Replacements in an antibody Fv modelled against L-rhamnose mutarotase

The starting design was an antibody Fv that sat against a largely helical face of L-rhamnose mutarotase from Lentisphaerota.

Target: MIRKAFYMEIQPGRIAEYTRVHNPIPEELAAIIKRHGVHNYSIFHHPGTNAMFGYMEIESEEEFAKIGSYECCHKWWKQMTENLVCAAPGADKAKEEEMNEVFHLD

Starting design: VH: EVQLVQSGAEVKKPGESLKISCQAFGYTSTSGLIEWIRQMPGQGLEWIGLIASSKGDANYNENFKGQATLSADKSSSTAYLQWSSLKASDTAMYFCAREVYSKYGSTALVYWGQGTMVTVSS VL: DVVMTQTPLSLPVTPGEPASISCTSGQSSLHSDVNTYLHWYLQKPGQSPKLLIYKVSNRASGVPDRFSGSGSGTDFTLKISRVEAEDVGVYFCSQILGTPTTFGQGTKLEIK

Here is the predicted structure of the unmutated complex.
């Protein structure tokens, strides 16, 4: 298993709607994510800064990359630009920054 | 609850093309992955590919790339398998199946169409 | 691609006797989630395959309790405690992690 983490920011006042639409996520989206070997996927919100931290474990980079080939995933990411901070106006996906692992304990 | 109904049996000659439909019925509107599987006479199951959305979003068995094309029409709840330049060795029963996650906590092929027998002979 | 190997390929059984089918994956499961992707199907004569056991050991709706699944790692087993005439058909294991979906060769269960 490969551990991945990423950083995003939530727009002021949008955390409630973001939380609502993820609980639960659409069934097709869940099926795609799980079919391609994603596990233990959590997104955490830091209220003081509106930082968002995603954590997941993946079976392989090859399978994970296939998630990006689905139109329904792109539609979901576009929808999330209404809640998350983007790099530019009119972006098709929110700004996500990969994070480096600095510690792990089994 | 969900029922998949496939188009009827076909008899083809080598070099002809094929288009099979798989229409979903049921009041529960579940978007999900549609998979295509074939079974040659007296043999096991062979995965052709899957499609996740109404167009373009398909993953294929490497052995069938260039031959099989998957598509879907969300407005009619119908998925299609197209197969170009049929050979006698493509004689098989062709199934569609719907992958379900939330009910089983796993991706499983829960709903299957009745199958479409395709016979390719000269 | 994950190769799924079933044994035996042919299984003649006297009614009332137990039956056991083995499925081995060519790729080790590395996680507790191996139970998420390993399923069993039964294809009765003239019918489409139907989900029988999901996540290694869970019976699908309507499946009699004489059917059970077990296993871990790369080795999985389907057992029928007492075979009945209605159990005739071809049994397939499958794994559905990533693409492609792969199936075992099938085990044809027959009454002898």
């Amino acid at each position: 298993m490969i551990r991945k983490a990423f950083y995003m920011e939530i727009q002021p006042g949008r955390i409630a709607e973001y939380t609502r639409v993820h609980n639960p996520i659409p069934e097709e989206l869940a099926a795609i994510i799980k079919r391609h070997g994603v596990h233990n996927y959590s997104i955490f919100h830091h209220p003081g800064t509106n930082a968002m931290f995603g954590y997941m474990e993946i079976e392989s980079e090859e399978e994970f990359a296939k998630i990006g080939s689905y139109e329904c995933c792109h539609k979901w990411w576009k929808q999330m630009t209404e809640n998350l901070v983007c790099a530019a106006p009119g972006a098709d996906k929110a700004k996500e920054e990969e994070m480096n692992e600095v510690f792990h304990l089994d | 609850e969900v029922q998949l109904v496939q188009s009827g049996a076909e008899v083809k000659k080598p070099g002809e093309s094929l288009k099979i439909s798989c229409q979903a019925f049921g009041y529960t509107s579940t978007s999900g992955l549609i998979e295509w599987i074939r079974q040659m006479p007296g043999q096991g199951l062979e995965w052709i590919g899957l499609i996740a959305s109404s167009k373009g979003d398909a993953n294929y068995n490497e052995n069938f790339k260039g031959q099989a094309t998957l598509s879907a029409d969300k407005s009619s709840s119908t998925a299609y398998l197209q197969w170009s330049s049929l050979k006698a060795s493509d004689t098989a029963m062709y199934f569609c199946a719907r992958e379900v996650y939330s009910k089983y906590g796993s991706t499983a092929l829960v709903y299957w169409g009745q199958g479409t027998m395709v016979t390719v002979s000269s | 691609d994950v190769v799924m190997t079933q044994t035996p390929l042919s299984l003649p059984v006297t009614p009332g006797e137990p039956a056991s089918i083995s499925c081995t994956s060519g790729q080790s499961s590395l996680h507790s989630d191996v139970n998420t992707y390993l399923h069993w199907y039964l294809q009765k004569p003239g019918q489409s395959p139907k989900l029988l056991i999901y996540k290694v050991s869970n019976r699908a709706s309507g499946v009699p309790d004489r059917f059970s699944g077990s296993g871990s790692g790369t080795d999985f087993t389907l057992k029928i405690s007492r075979v009945e005439a209605e159990d005739v058909g071809v049994y397939f294991c499958s794994q559905i992690l990533g693409t492609p979906t792969t199936f075992g060769q099938g085990t044809k269960l027959e009454i002898k």

Every structure and binding effect here was computed, not measured. Numbering is sequential along each chain. Binder residues carry the prefix VH or VL, and all others belong to the target.

Target R35 formed salt bridges with VH E35 and VH E99 and hydrogen bonds with the third VL loop. VH L33 lay against I32 and R35, the second VH loop covered Y70 and E71, and VL Y37 met K34 and H39. Each candidate was made from, and compared with, the best design so far, called the incumbent.

Candidate 1 combined VH D57→L and VL Y37→K. The aspartate had touched Y70 and E71 and hydrogen-bonded to the E71 backbone; the tyrosine had touched K34 and H39 and bonded to the K34 backbone. Predicted binding went down sharply. No reliable pose emerged, and the damage could not be assigned to either replacement alone.

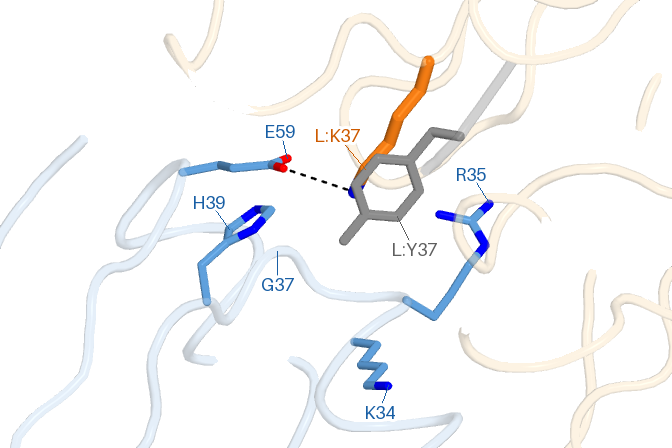
VL Y37→K is shown near K34, R35 and H39, with the old side chain gray, the new one orange and target residues blue. The close-ups each come from a single predicted structure, whose polar contacts are dashed; a bond that most other predictions lack is treated as absent in the text.

Candidate 2 carried VH K55→Y, where the lysine had only grazed E71. Relative to the incumbent, this made a better predicted binder, and it was kept. The tyrosine lay against E71, C72 and K75. Its broad ring probably supplied packing that the flexible lysine had not, outweighing contacts lost elsewhere.

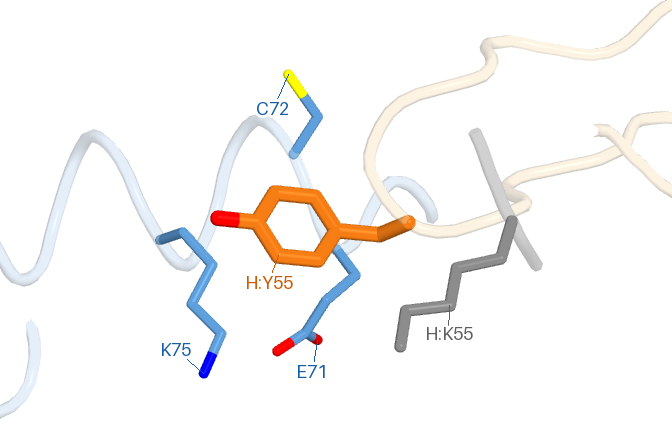
VH K55→Y is shown with target E71, C72 and K75, the old binder laid onto the new pose.

Candidate 3 carried VL G98→K, at a glycine whose backbone had hydrogen-bonded to R35. In the screen, it was predicted to weaken binding greatly. That bond disappeared, and the lysine merely brushed E63. The loop may have needed glycine's small size or flexibility to present its backbone to R35.

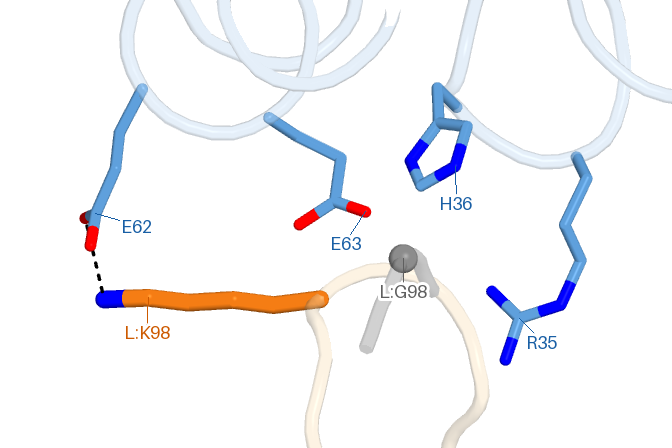
VL G98→K is shown with target R35, H36, E62 and E63.

Candidate 4 paired VH Y55→W with VH T107→S. The tyrosine had rested on E71, C72 and K75, and the threonine on R35. Modelled binding went down. The tryptophan kept C72 and K75 but exchanged E71 for E28, while the serine hardly reached R35 and VH L33 lost its contact there. Looser packing around R35 was a plausible cause, although neither replacement was tested alone.

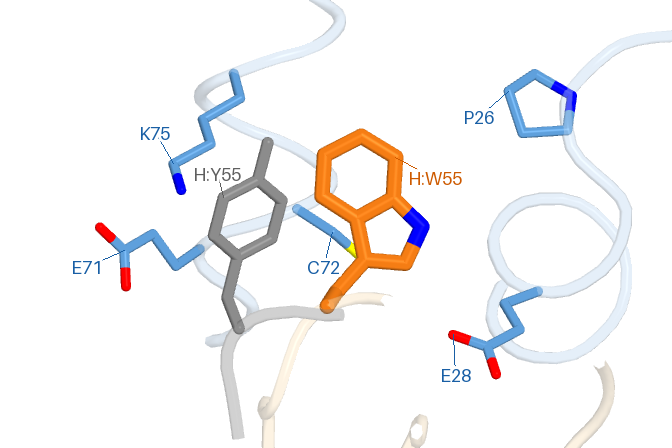
VH Y55→W is shown with target E28, E71, C72 and K75.

Candidate 5 carried VH D57→K. The aspartate had touched Y70 and E71 and hydrogen-bonded to the backbone of E71 and C72. The result was a far poorer predicted binder than the incumbent. The lysine lost those contacts and only skimmed S69. A positive charge near E71 might have seemed attractive, but a short side chain able to accept backbone hydrogen bonds apparently mattered more.

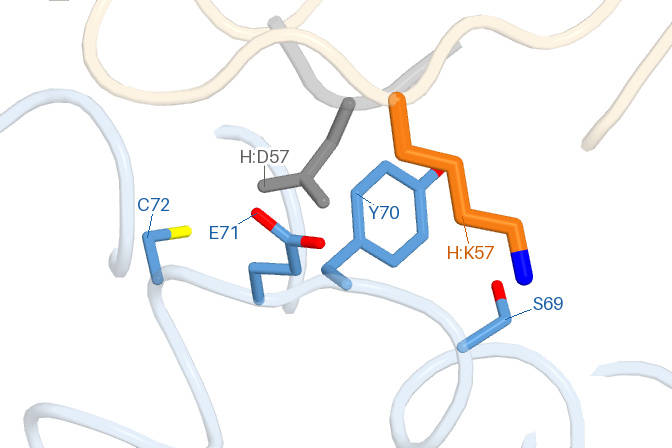
VH D57→K is shown with target S69, Y70, E71 and C72.

Candidate 6 carried VH L50→K, at a leucine that had leaned on R35. The replacement was predicted to weaken binding severely. The complex could not be modelled with confidence, so contacts offered no explanation. Putting a charge into a hydrophobic packing position may have been costly.

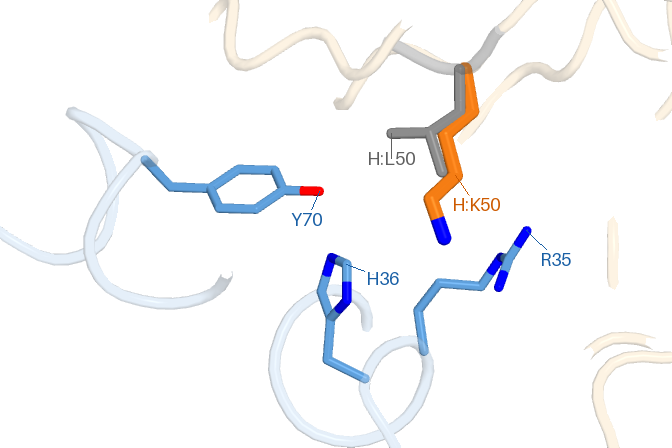
VH L50→K is shown on the earlier design's pose, with target R35, H36 and Y70.

Candidate 7 carried VH L33→T, where the leucine had covered A31 and R35. Computed binding fell steeply. The threonine made only glancing contact with E28, and VH S53 lost a hydrogen bond to that residue. The shorter, more polar side chain probably could not fill the space against the target helix.

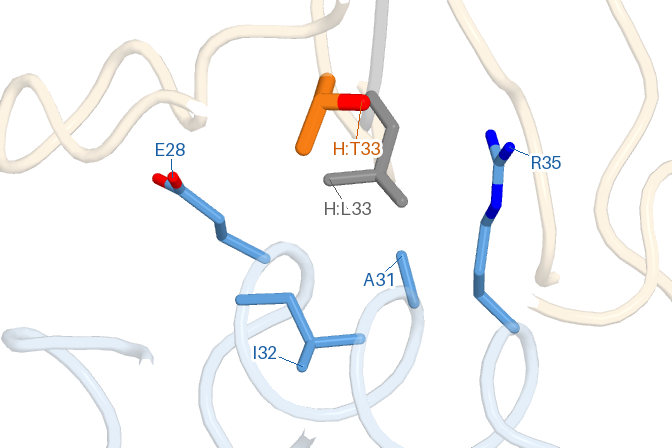
VH L33→T is shown with target E28, A31, I32 and R35.

Candidate 8 carried VH S53→T. The serine had hydrogen-bonded to E28 through both backbone and side chain. The replacement made a better predicted binder, which became the incumbent. The threonine itself scarcely met E28, but new backbone hydrogen bonds joined VH G32 to E28 and VH S102 to E27, while bonds to C72 and K66 were lost. The gain may have come from this resettling, since the threonine's own contacts did not explain it.

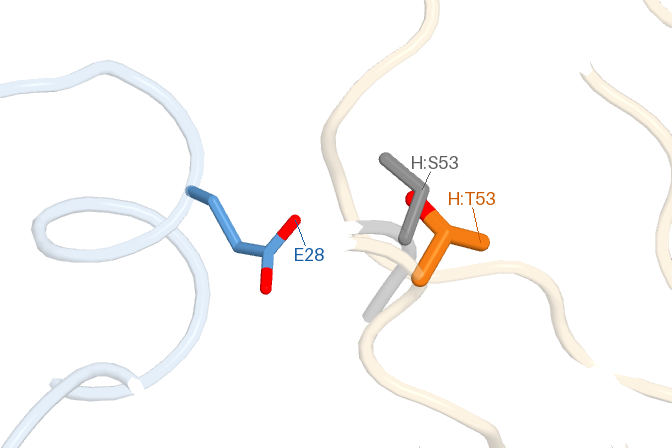
VH S53→T is shown with target E28.

Candidate 9 carried VH D57→Y. The aspartate had lain against Y70 and bonded to the E71 backbone. In the screen, the change was predicted to weaken binding greatly. No dependable pose was found; a bulky ring plausibly did not fit so close to the target's main chain.

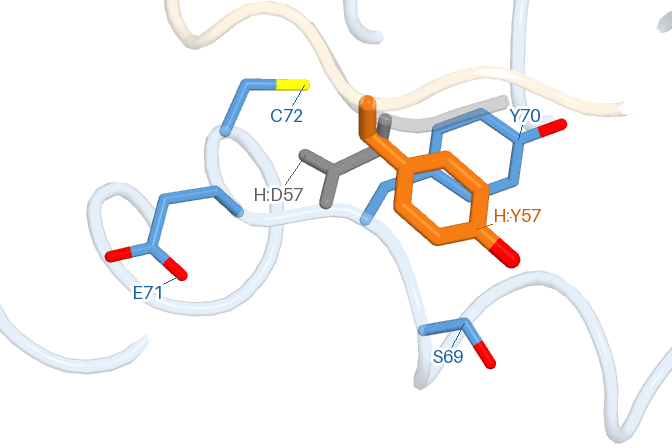
VH D57→Y is shown with target S69, Y70, E71 and C72.

Candidate 10 carried VH E35→Q, at the glutamate that had formed a salt bridge with R35. Predicted binding went down. The glutamine had little contact with R35, which paired with VH E99 instead. Because glutamine keeps roughly the shape of glutamate, the loss suggested that the charge at this position mattered.

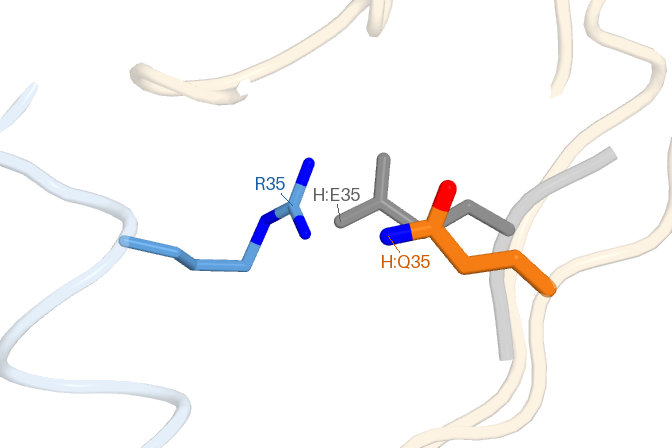
VH E35→Q is shown with target R35.

Candidate 11 carried VH T53→K, where the threonine had been at the fringe of E28. This made a roughly equivalent predicted binder, and the incumbent stayed. The lysine bonded to E28 through its backbone, with no salt bridge. Hydrogen bonds to C72 and K66 returned while others to E27, E28 and Y70 vanished, so gains and losses may have cancelled.

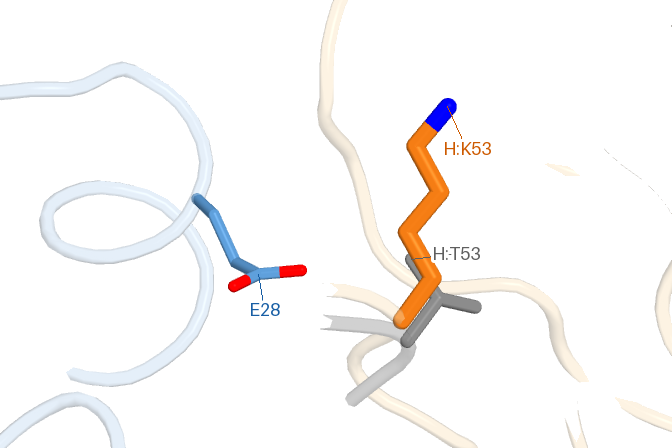
VH T53→K is shown with target E28.

Candidate 12 combined VH E35→I and VH T53→D. The glutamate had paired with R35, and the threonine had grazed E28. Together the replacements were predicted to weaken binding. The isoleucine hardly met R35, which again turned to VH E99. The aspartate bonded to E28 through its backbone but brought like charges together. Either the lost salt bridge or the repulsion could have contributed.

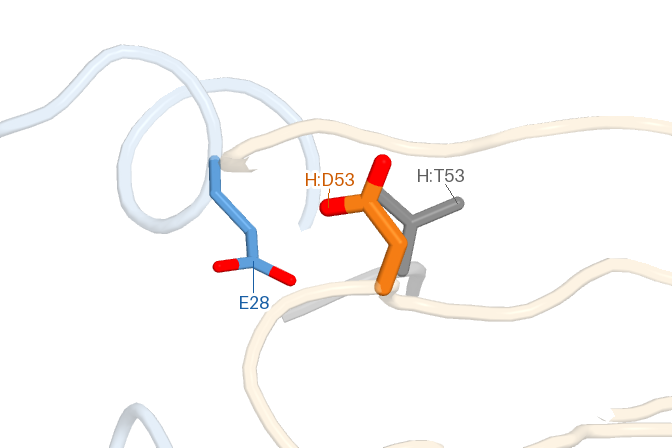
VH T53→D is shown with target E28.

Candidate 13 carried VH L50→R, at a leucine then touching R35 and Y70. Modelled binding dropped sharply. There was no trustworthy pose to inspect, but, as with lysine, a long charged side chain seemed a poor substitute for a nonpolar one.

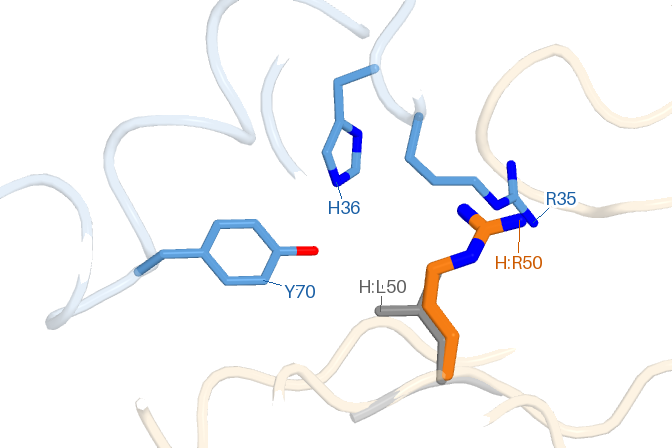
VH L50→R is shown on the earlier design's pose, with target R35, H36 and Y70.

Candidate 14 paired VH G32→S with VH D57→T. The glycine backbone had bonded to E28, while the aspartate had touched Y70 and bonded to the E71 backbone. Relative to the incumbent, the pair made a better predicted binder, and both were kept. The serine only brushed E28, and the threonine preserved the aspartate's contacts. Shedding a negative charge near E71 while keeping the hydrogen bond may have helped, but neither replacement could be credited alone.

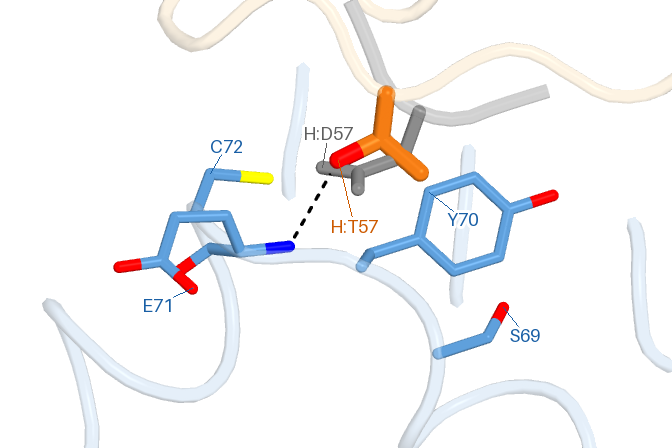
VH D57→T is shown with target S69, Y70, E71 and C72.

Candidate 15 carried VH L50→Q, where the leucine by then made only light contact with R35 and Y70. It was predicted to weaken binding greatly, and no reliable pose emerged. Glutamine is neutral, so charge alone could not explain the losses at this position. The leucine may have supported the binding surface through hydrophobic packing within the Fv.

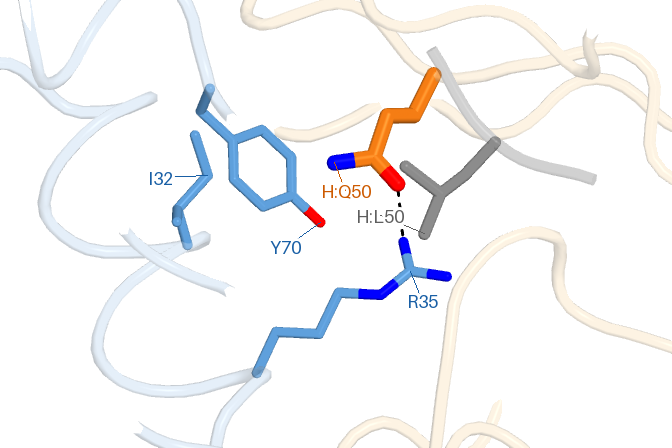
VH L50→Q is shown with target I32, R35 and Y70.

Candidate 16 combined VH S102→R and VL V34→A. The serine had bonded to E27 through backbone and side chain; the valine had no persistent target contact. Predicted binding went down steeply. The arginine only skimmed P24 and E27, the alanine stayed out of steady contact, and VL Y37 traded its bonds to H39 and the K34 backbone for one to the K34 side chain. Losing the E27 bonds was a likely cost, though an indirect effect of the alanine remained possible.

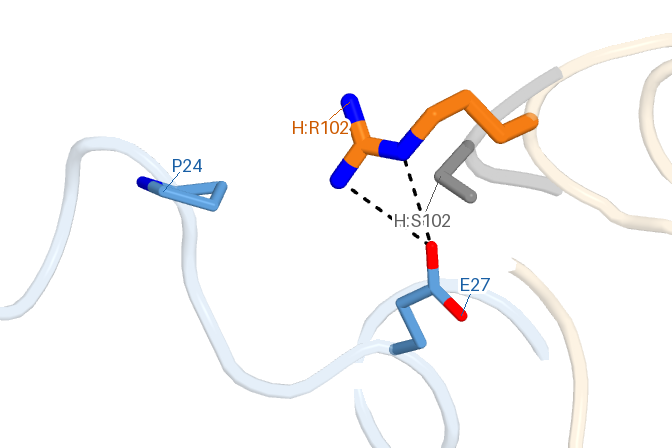
VH S102→R is shown with target P24 and E27.

The best design overall was candidate 14, carrying VH G32→S, VH S53→T, VH K55→Y and VH D57→T, with VL unchanged. It was predicted to bind far better than the start, and its interface was modelled with confidence.

Final design: VH: EVQLVQSGAEVKKPGESLKISCQAFGYTSTSSLIEWIRQMPGQGLEWIGLIATSYGTANYNENFKGQATLSADKSSSTAYLQWSSLKASDTAMYFCAREVYSKYGSTALVYWGQGTMVTVSS VL: DVVMTQTPLSLPVTPGEPASISCTSGQSSLHSDVNTYLHWYLQKPGQSPKLLIYKVSNRASGVPDRFSGSGSGTDFTLKISRVEAEDVGVYFCSQILGTPTTFGQGTKLEIK

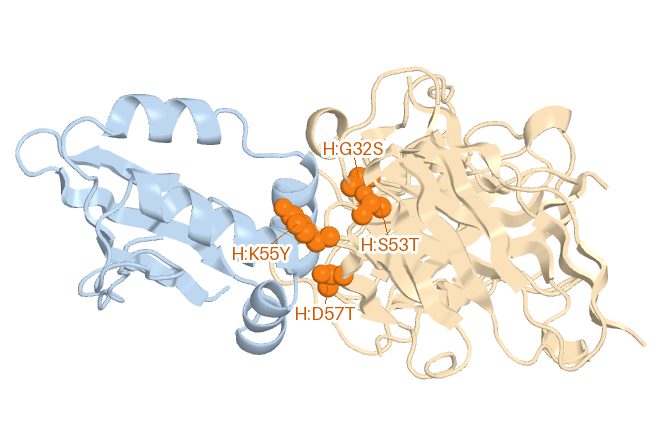
The final complex is shown with the target pale blue, the binder pale orange and side chains that differ from the start as orange spheres.

Around target R35, the predictions favored an acid at VH 35, leucine at VH 33 and glycine at VL 98, supplying charge, packing and backbone hydrogen bonds respectively. Along target Y70 to K75, they favored tyrosine at VH 55 and a short hydrogen-bonding side chain, threonine or aspartate, at VH 57. Near target E27 and E28, threonine and lysine served about equally at VH 53, and the best design kept serine at VH 102. It also kept VL Y37 against K34 and H39.

The predictions argued against polar or charged residues at VH 50, long or bulky ones at VH 57, and loss of the charge at VH 35. They also gave no reward for simply placing lysine or arginine near the target's glutamates, and designs that gave up existing hydrogen bonds to do so fared much worse.